# A nanobody against a Burkholderiales UspA domain-containing protein

The starting design is a nanobody that sits across a strand and a helix of its target, a UspA domain-containing protein from Burkholderiales.

Target: MYKVLIAIDGSEHANRAIEAVARLPREPGDLEVVLVNVSNPVYYGDIPAPALQQVDEARRLQQERVLEDAAQLLRANGLTLGARHGTSGPVAAEIVELARETGAHLIAMGTRGMGAVGSLFLGSVALNVVHQSPVPVLLVK

Starting design: QVQLQESGGGLVQPGGSLRLSCAASGTTLAINRVGWYRQAPGKERELVASISGGDYLLYAESVEGRFTISRDNVKNTLYLQMNSLKPEDTAMYYCRDLKTDSWGQGTQVTVSS

Co-folded model of the target and the binder:
């Protein structure tokens, strides 16, 4: 079983990463996907406990929506979902650690994240993943 | 030295439950990314569930909703509660500490009529 970890964030670049993986030469059932979304830590000042709970709930709900949308696109493209994971932390480091933990053979991701448009530059997350990754990285424009 | 020892495996009927334990020494499970892996005969070892130092949970899709990973930081012990067991859950189950890249010896789970 060849495992591909796809880092997604709801952007068009992340969606194109799913589509690119779906076009890789394979037999049915030879490839399994781990979908990962890592949200940046929310910086809290002096936030009352009820407001802090509401902020964390909203973050988790948005992460669930991003992951579910990606899972639907993945299935519509004929890919098998092995696991999905939402977490919070330093984005590139979490992606690399999850690739190691899940035994991924390849990391796939967009060259840029949310808010990036038509640039030749790589986003900072993509650059850091390439630098830190112990496995091949497929960058998708 | 790091030692991880699994227990709680056994023979169980389909639909049954088991609780696996992994007792650790020489490492602190509370702050490490730790998890359960399994290997069925003739198959590769696969991740079943993990818990991070920040308590973020990951489950394989095949076990989501049936298995629950947890840990007791006082006892330095990792658990896997396995419910609604199926024959395809039959495997050797291993505990792993990713920080030290250490593995236990494994505990056998067999789900059979």
């Amino acid at each position: 079983m060849y495992k591909v970890l796809i880092a997604i964030d709801g952007s068009e670049h992340a969606n194109r990463a799913i589509e690119a993986v779906a076009r890789l030469p394979r037999e049915p059932g030879d490839l399994e996907v781990v979908l990962v979304n890592v949200s940046n830590p929310v910086y809290y000042g002096d936030i009352p406990a009820p407001a802090l709970q509401q902020v964390d709930e909203a973050r988790r709900l948005q992460q669930e929506r991003v992951l579910e949308d990606a899972a639907q696109l993945l299935r519509a493209n004929g890919l098998t979902l092995g696991a999905r994971h939402g977490t919070s932390g330093p984005v590139a480091a979490e992606i690399v650690e999850l690739a190691r933990e899940t035994g991924a053979h390849l990391i796939a991701m967009g060259t840029r994240g949310m808010g990036a448009v038509g640039s030749l530059f790589l986003g900072s997350v993509a650059l850091n993943v390439v630098h830190q990754s112990p496995v091949p990285v497929l960058l998708v424009k | 030295q790091v030692q991880l020892q699994e227990s709680g495996g056994g023979l169980v009927q389909p639909g049954g439950s088991l609780r696996l334990s992994c007792a650790a020494s020489g490492t602190t499970l509370a702050i490490n990314r730790v998890g359960w892996y399994r290997q069925a005969p003739g198959k590769e070892r696969e991740l079943v569930a993990s818990i991070s130092g920040g308590d973020y949970l990951l489950y394989a899709e095949s076990v989501e909703g049936r298995f629950t990973i947890s840990r007791d930081n006082v006892k330095n012990t990792l658990y896997l509660q396995m419910n609604s067991l199926k024959p395809e859950d039959t495997a050797m189950y291993y505990c792993r500490d990713l920080k030290t890249d250490s593995w236990g010896q494994g505990t056998q789970v067999t789900v059979s009529s």

Numbering is sequential along each chain. The binder's CDR2 lies along the strand at target His85 and Thr87, while framework Glu61 pairs with target Arg84. On the helix, binder Arg33, Tyr37, Leu47, Ser50 and Leu98 surround target Glu101. All structures and binding outcomes here are computed, and none has been tested experimentally.

## Asn32Arg, Gly53Ser and Leu58Met

Modelled with the target, this design is seemingly a stronger binder than the start and becomes the baseline. Leu58 touches target His85, whereas Met58 also reaches target Leu98, Glu101 and Thr102, although binder Leu47 loses its contacts with the last two. Binder positions 32 and 53 make no lasting contact before or after. Flexible methionine bridging strand and helix plausibly explains the gain, but its effect is not isolated.

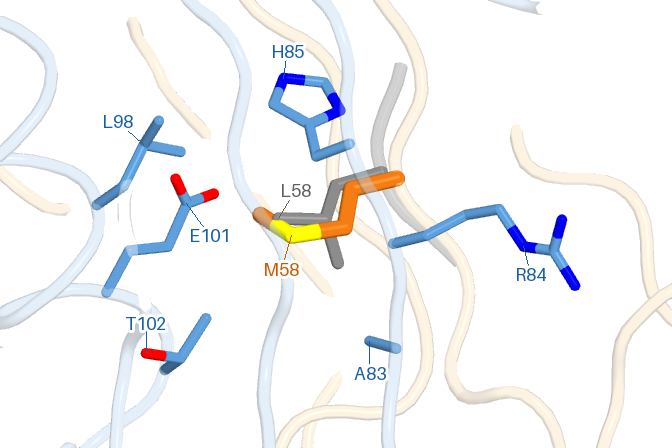
Leu58Met near target His85, Leu98, Glu101 and Thr102, with the old side chain gray, the new one orange and target residues blue. Each close-up shows one of several predicted models, with close polar atoms joined by dashes; the text counts only contacts that most of the models share.

## Arg33Gly and Met58Ser

These replacements produce far weaker predicted binding than the baseline, and the design has no reliable placement. Glycine removes the salt bridges from binder Arg33, in CDR1, to target Glu94 and Glu101, while serine lacks methionine's nonpolar reach. Either loss could be responsible.

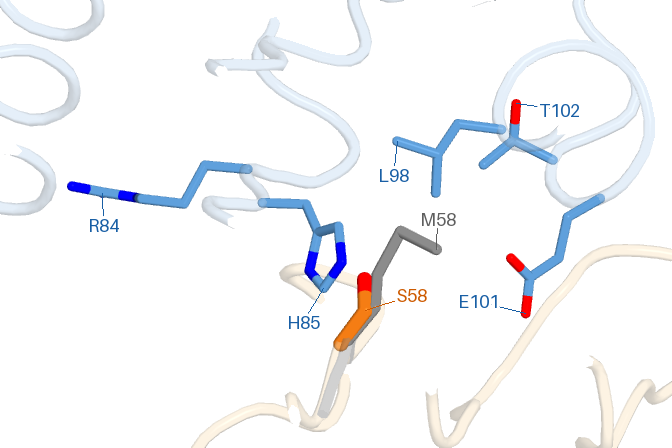
Met58Ser, laid onto the earlier pose, beside target His85, Leu98 and Glu101.

## Arg33Tyr and Leu57Thr

Following these replacements, the complex is predicted to be much less stable, and its geometry is uncertain. Binder Leu57 hydrogen-bonds to target His85 through its backbone, which threonine could also do. Suspicion therefore falls more on Tyr33, which offers the target's glutamates no positive charge.

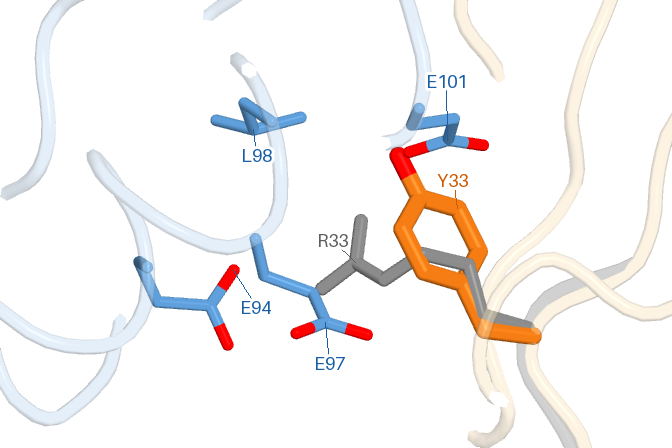
Arg33Tyr, laid onto the earlier pose, beside target Glu94, Glu97 and Glu101.

## Tyr56His and Arg96Ile

Modelling suggests that this pair greatly loosens binding versus the baseline. There, binder Tyr56 hydrogen-bonds to target Arg59 and Ser88 and rests against Arg60 and Gly86 through Ser88. The smaller histidine may not span that patch. Isoleucine removes a CDR3 charge close to the like-charged target Arg100, but without a dependable pose neither effect can be traced.

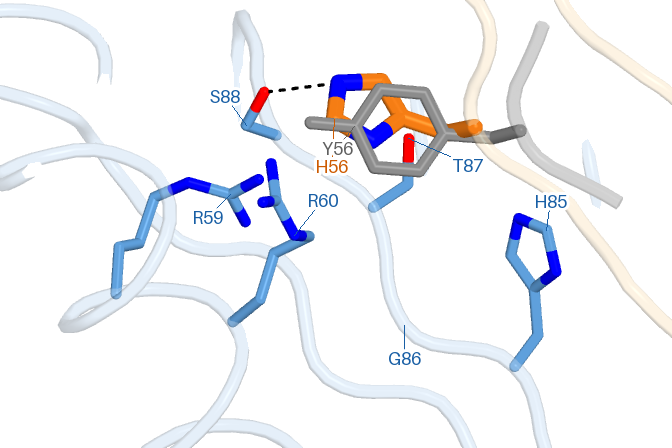
Tyr56His with target Arg59, Arg60, Thr87 and Ser88.

## Ser50Asp and Leu98Phe

With these replacements, the binder is predicted to bind far less tightly, and it finds no settled position. Ser50 in CDR2 hydrogen-bonds to target Glu101, so aspartate would probably bring like charges together. Binder Leu98 in CDR3 lies against target Arg100 and Glu101, where a rigid ring may fit poorly.

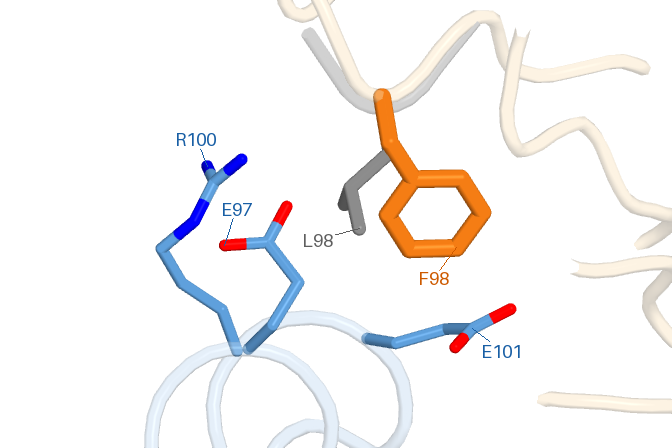
Binder Leu98Phe, laid onto the earlier pose, near target Glu97, Arg100 and Glu101.

## Met58Gln

The model estimates that Met58Gln alone sharply diminishes binding, leaving no trustworthy pose. Glutamine is about as long as methionine but ends in a polar amide. The site between target His85 and Leu98 therefore seems to need nonpolar character as well as reach.

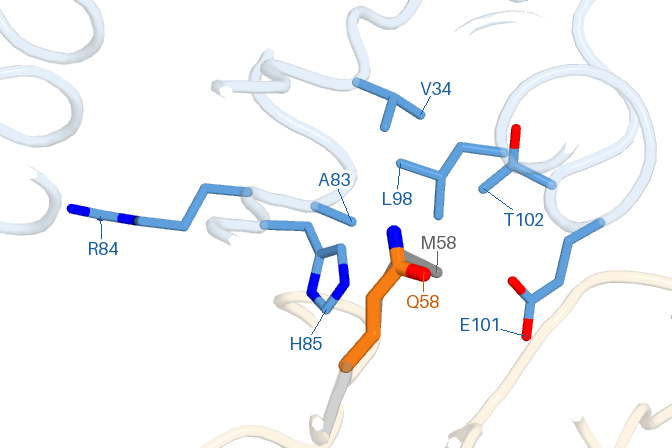
Met58Gln, laid onto the earlier pose, among target Val34, Ala83, His85 and Leu98.

## Tyr56Ile, Arg96Phe and Leu98Met

The modelled design is seemingly a much weaker binder than the baseline. Isoleucine cannot make tyrosine's side-chain hydrogen bonds to target Arg59 and Ser88, and both CDR3 replacements alter the surface facing target Arg100. The new interface is unresolved, so the cause stays open.

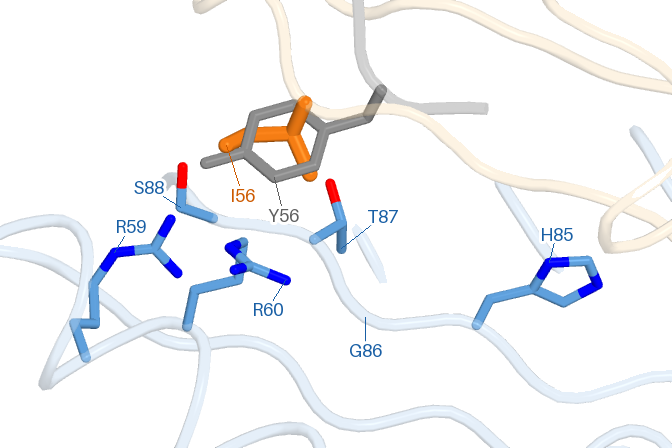
Tyr56Ile with target Arg59, Arg60, Thr87 and Ser88.

## Arg33Leu and Leu98Gln

This pair yields far weaker computed binding, with no convincing arrangement of the complex. Leucine cannot form salt bridges with target Glu94 and Glu101, and glutamine puts a polar group where binder Leu98 leans on the helix. Both may contribute.

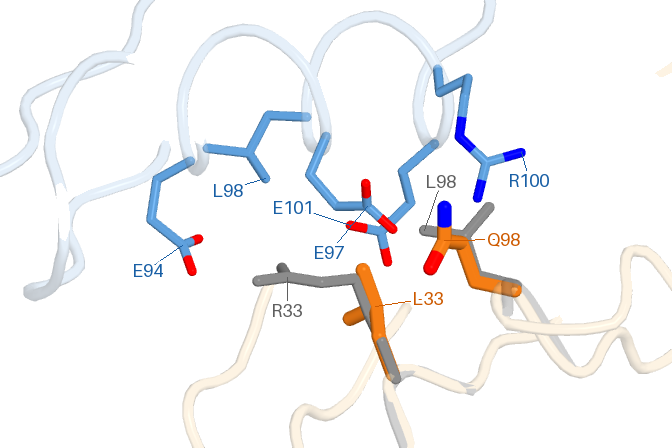
Binder Arg33Leu and Leu98Gln, laid onto the earlier pose, near target Glu94, Arg100 and Glu101.

## Tyr56Asp

Following Tyr56Asp, the predicted complex is more stable, and this design becomes the baseline. Aspartate gives up the ring's broad contact but forms salt bridges with target Arg59 and Arg60 and a hydrogen bond to Thr87. The backbone of binder Gly54 also gains a hydrogen bond to target Arg60, while Met58 trades contact with target Leu98 for Ala83. Matching the arginines' charge appears to be worth more than covering them.

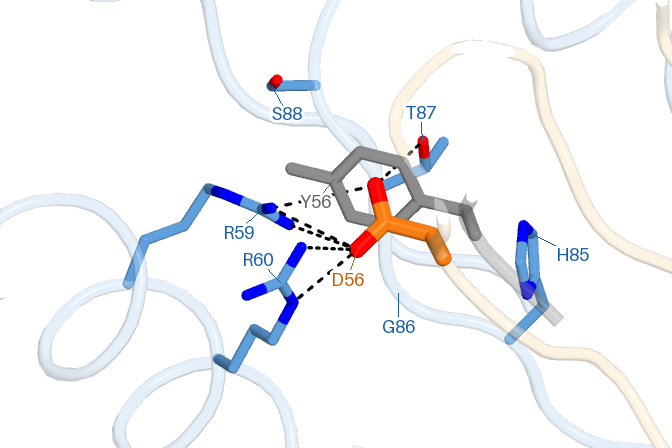
Tyr56Asp with target Arg59, Arg60 and Thr87.

## Arg33Lys, Arg96Ile and Leu98Met

The model suggests that these replacements greatly loosen binding versus the new baseline, and it cannot place the binder reliably. Lysine keeps the charge of binder Arg33 but lacks its broad guanidinium group, which may be needed to span target Glu94 and Glu101. The CDR3 replacements near target Arg100 could also matter.

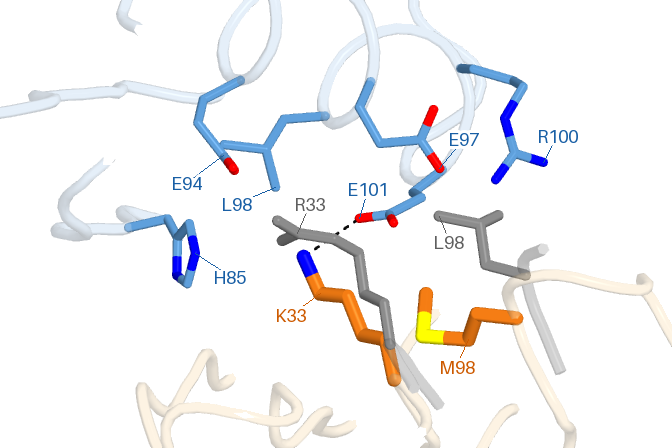
Binder Arg33Lys and Leu98Met with target Glu94, Glu97, Arg100 and Glu101.

## Ser50Lys and Arg96Lys

With this pair, the binder is predicted to bind more tightly, and both lysines join the baseline. Lys50 replaces serine's hydrogen bond to target Glu101 with a salt bridge and lies against His85. Lys96 has no persistent contact, so the close approach of like charges at target Arg100 disappears. Either change could supply the gain.

Nearby, binder Ser52 takes over from the Leu57 backbone in hydrogen-bonding to target His85. Met58 returns from target Ala83 to Leu98, and binder Arg33 keeps its salt bridges but loses its packing against Glu101.

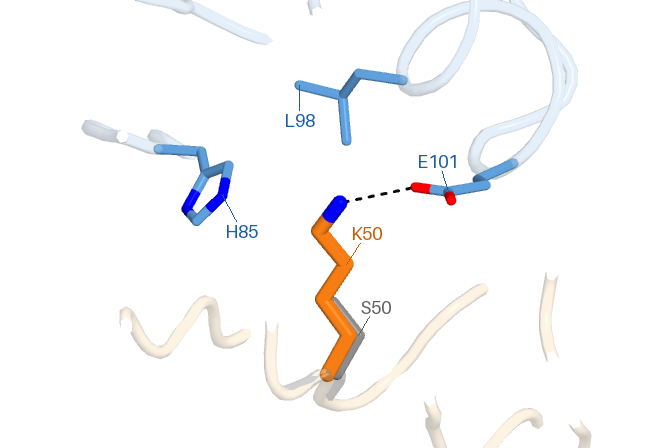
Ser50Lys with target His85, Leu98 and Glu101.

## Arg33Lys, Asp56Glu and Leu57Tyr

Modelled in complex, this design is seemingly a far weaker binder than the baseline. Lys33 pairs with target Glu97 and Glu101, abandoning Glu94. Glu56 still holds target Thr87 but loses the salt bridges to Arg59 and Arg60, and the hydrogen bonds from binder Ser52 and Gly54 vanish. Tyr57, like the leucine it replaces, only grazes target His85. Every charge is conserved, which suggests that side-chain length and shape matter too.

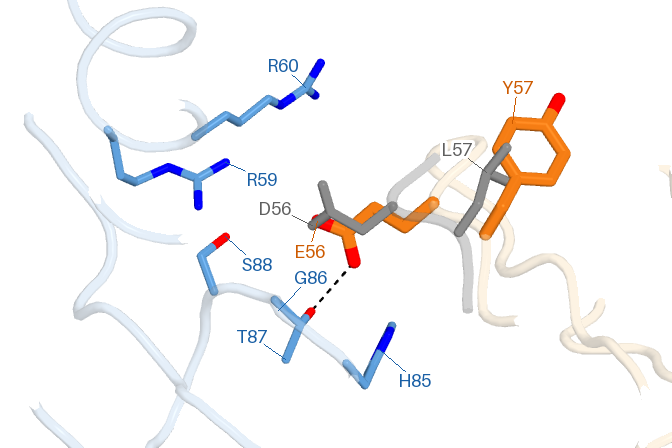
Asp56Glu and Leu57Tyr with target Arg59, Arg60, His85 and Thr87.

## Ser52Tyr, Met58Phe and Leu98Arg

These replacements produce much weaker predicted binding and no well-defined complex. Binder Ser52 and Met58 both touch target His85, so rings at both positions may crowd it. Arginine in place of binder Leu98, which contacts target Glu101, might be repelled by neighbouring Arg100.

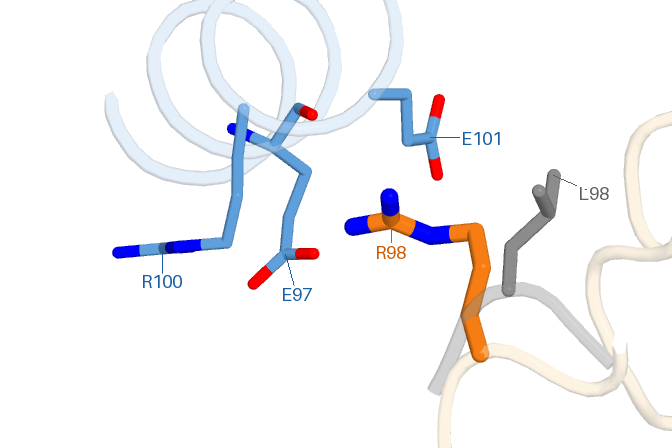
Binder Leu98Arg, laid onto the earlier pose, near target Glu97, Arg100 and Glu101.

## Arg33Leu

Following Arg33Leu alone, the computed complex is far less stable, and the binder's position becomes uncertain. This design isolates position 33. The likely cost is the salt bridges to target Glu94 and Glu101, whose loss even Lys50 and Asp56 apparently cannot offset.

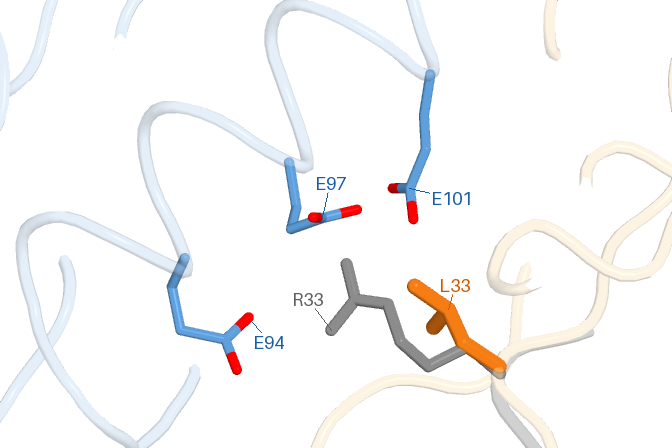
Arg33Leu, laid onto the earlier pose, beside target Glu94, Glu97 and Glu101.

## Lys50Ser, Asp56Ser and Met58Leu

The model estimates that these replacements greatly diminish binding, so the baseline stands. No clear pose emerges, but the serines cannot keep the salt bridges from binder Lys50 to target Glu101 or from Asp56 to target Arg59 and Arg60. Leucine may also fall short of target Leu98, as it does in the starting design.

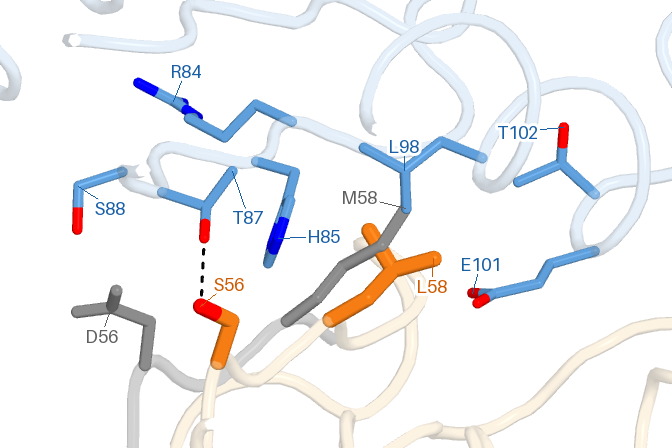
Asp56Ser and Met58Leu with target His85, Thr87 and Leu98.

## The resulting design

The best design overall carries Asn32Arg, Ser50Lys, Gly53Ser, Tyr56Asp, Leu58Met and Arg96Lys. It is predicted to bind far better than the start, with a confidently modelled interface.

Final design: QVQLQESGGGLVQPGGSLRLSCAASGTTLAIRRVGWYRQAPGKERELVAKISSGDDLMYAESVEGRFTISRDNVKNTLYLQMNSLKPEDTAMYYCKDLKTDSWGQGTQVTVSS

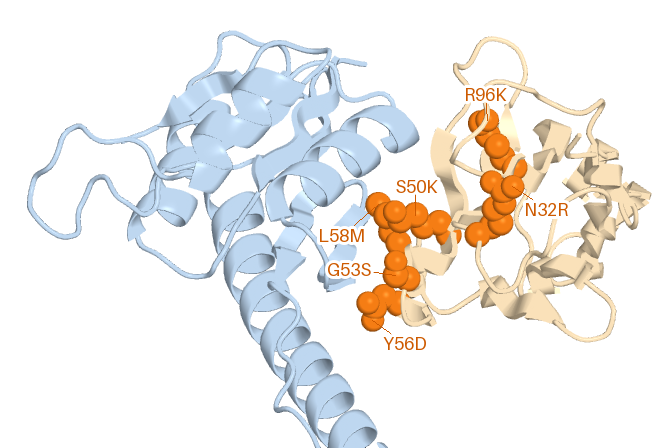
The whole final complex, with the target pale blue, the binder pale orange and side chains that differ from the start as orange spheres.

## What this target wants from a binder

The predictions favor matched charges around a flexible nonpolar contact. Single replacements give the clearest support to arginine at binder position 33, facing target Glu94 and Glu101; aspartate at 56, facing target Arg59 and Arg60; and methionine at 58, against target His85 and Leu98. Lysine at 50, paired with target Glu101, is favored jointly with lysine at 96.

Binder Ser52 and the Gly54 backbone add hydrogen bonds, and Tyr37, Leu47 and Leu98 enclose target Glu101. Binder Glu61 and Lys99, neither of them varied, form salt bridges with target Arg84 and Glu97 respectively.

The predictions argue against removing the charge at binder position 33 or making 58 polar. More tentatively, since these come only in combinations, they disfavor an acid at 50, rings at 52 and 58, and replacing binder Leu98. Even lysine at 33 and glutamate at 56 call for caution, because the same charge need not reach the same partners.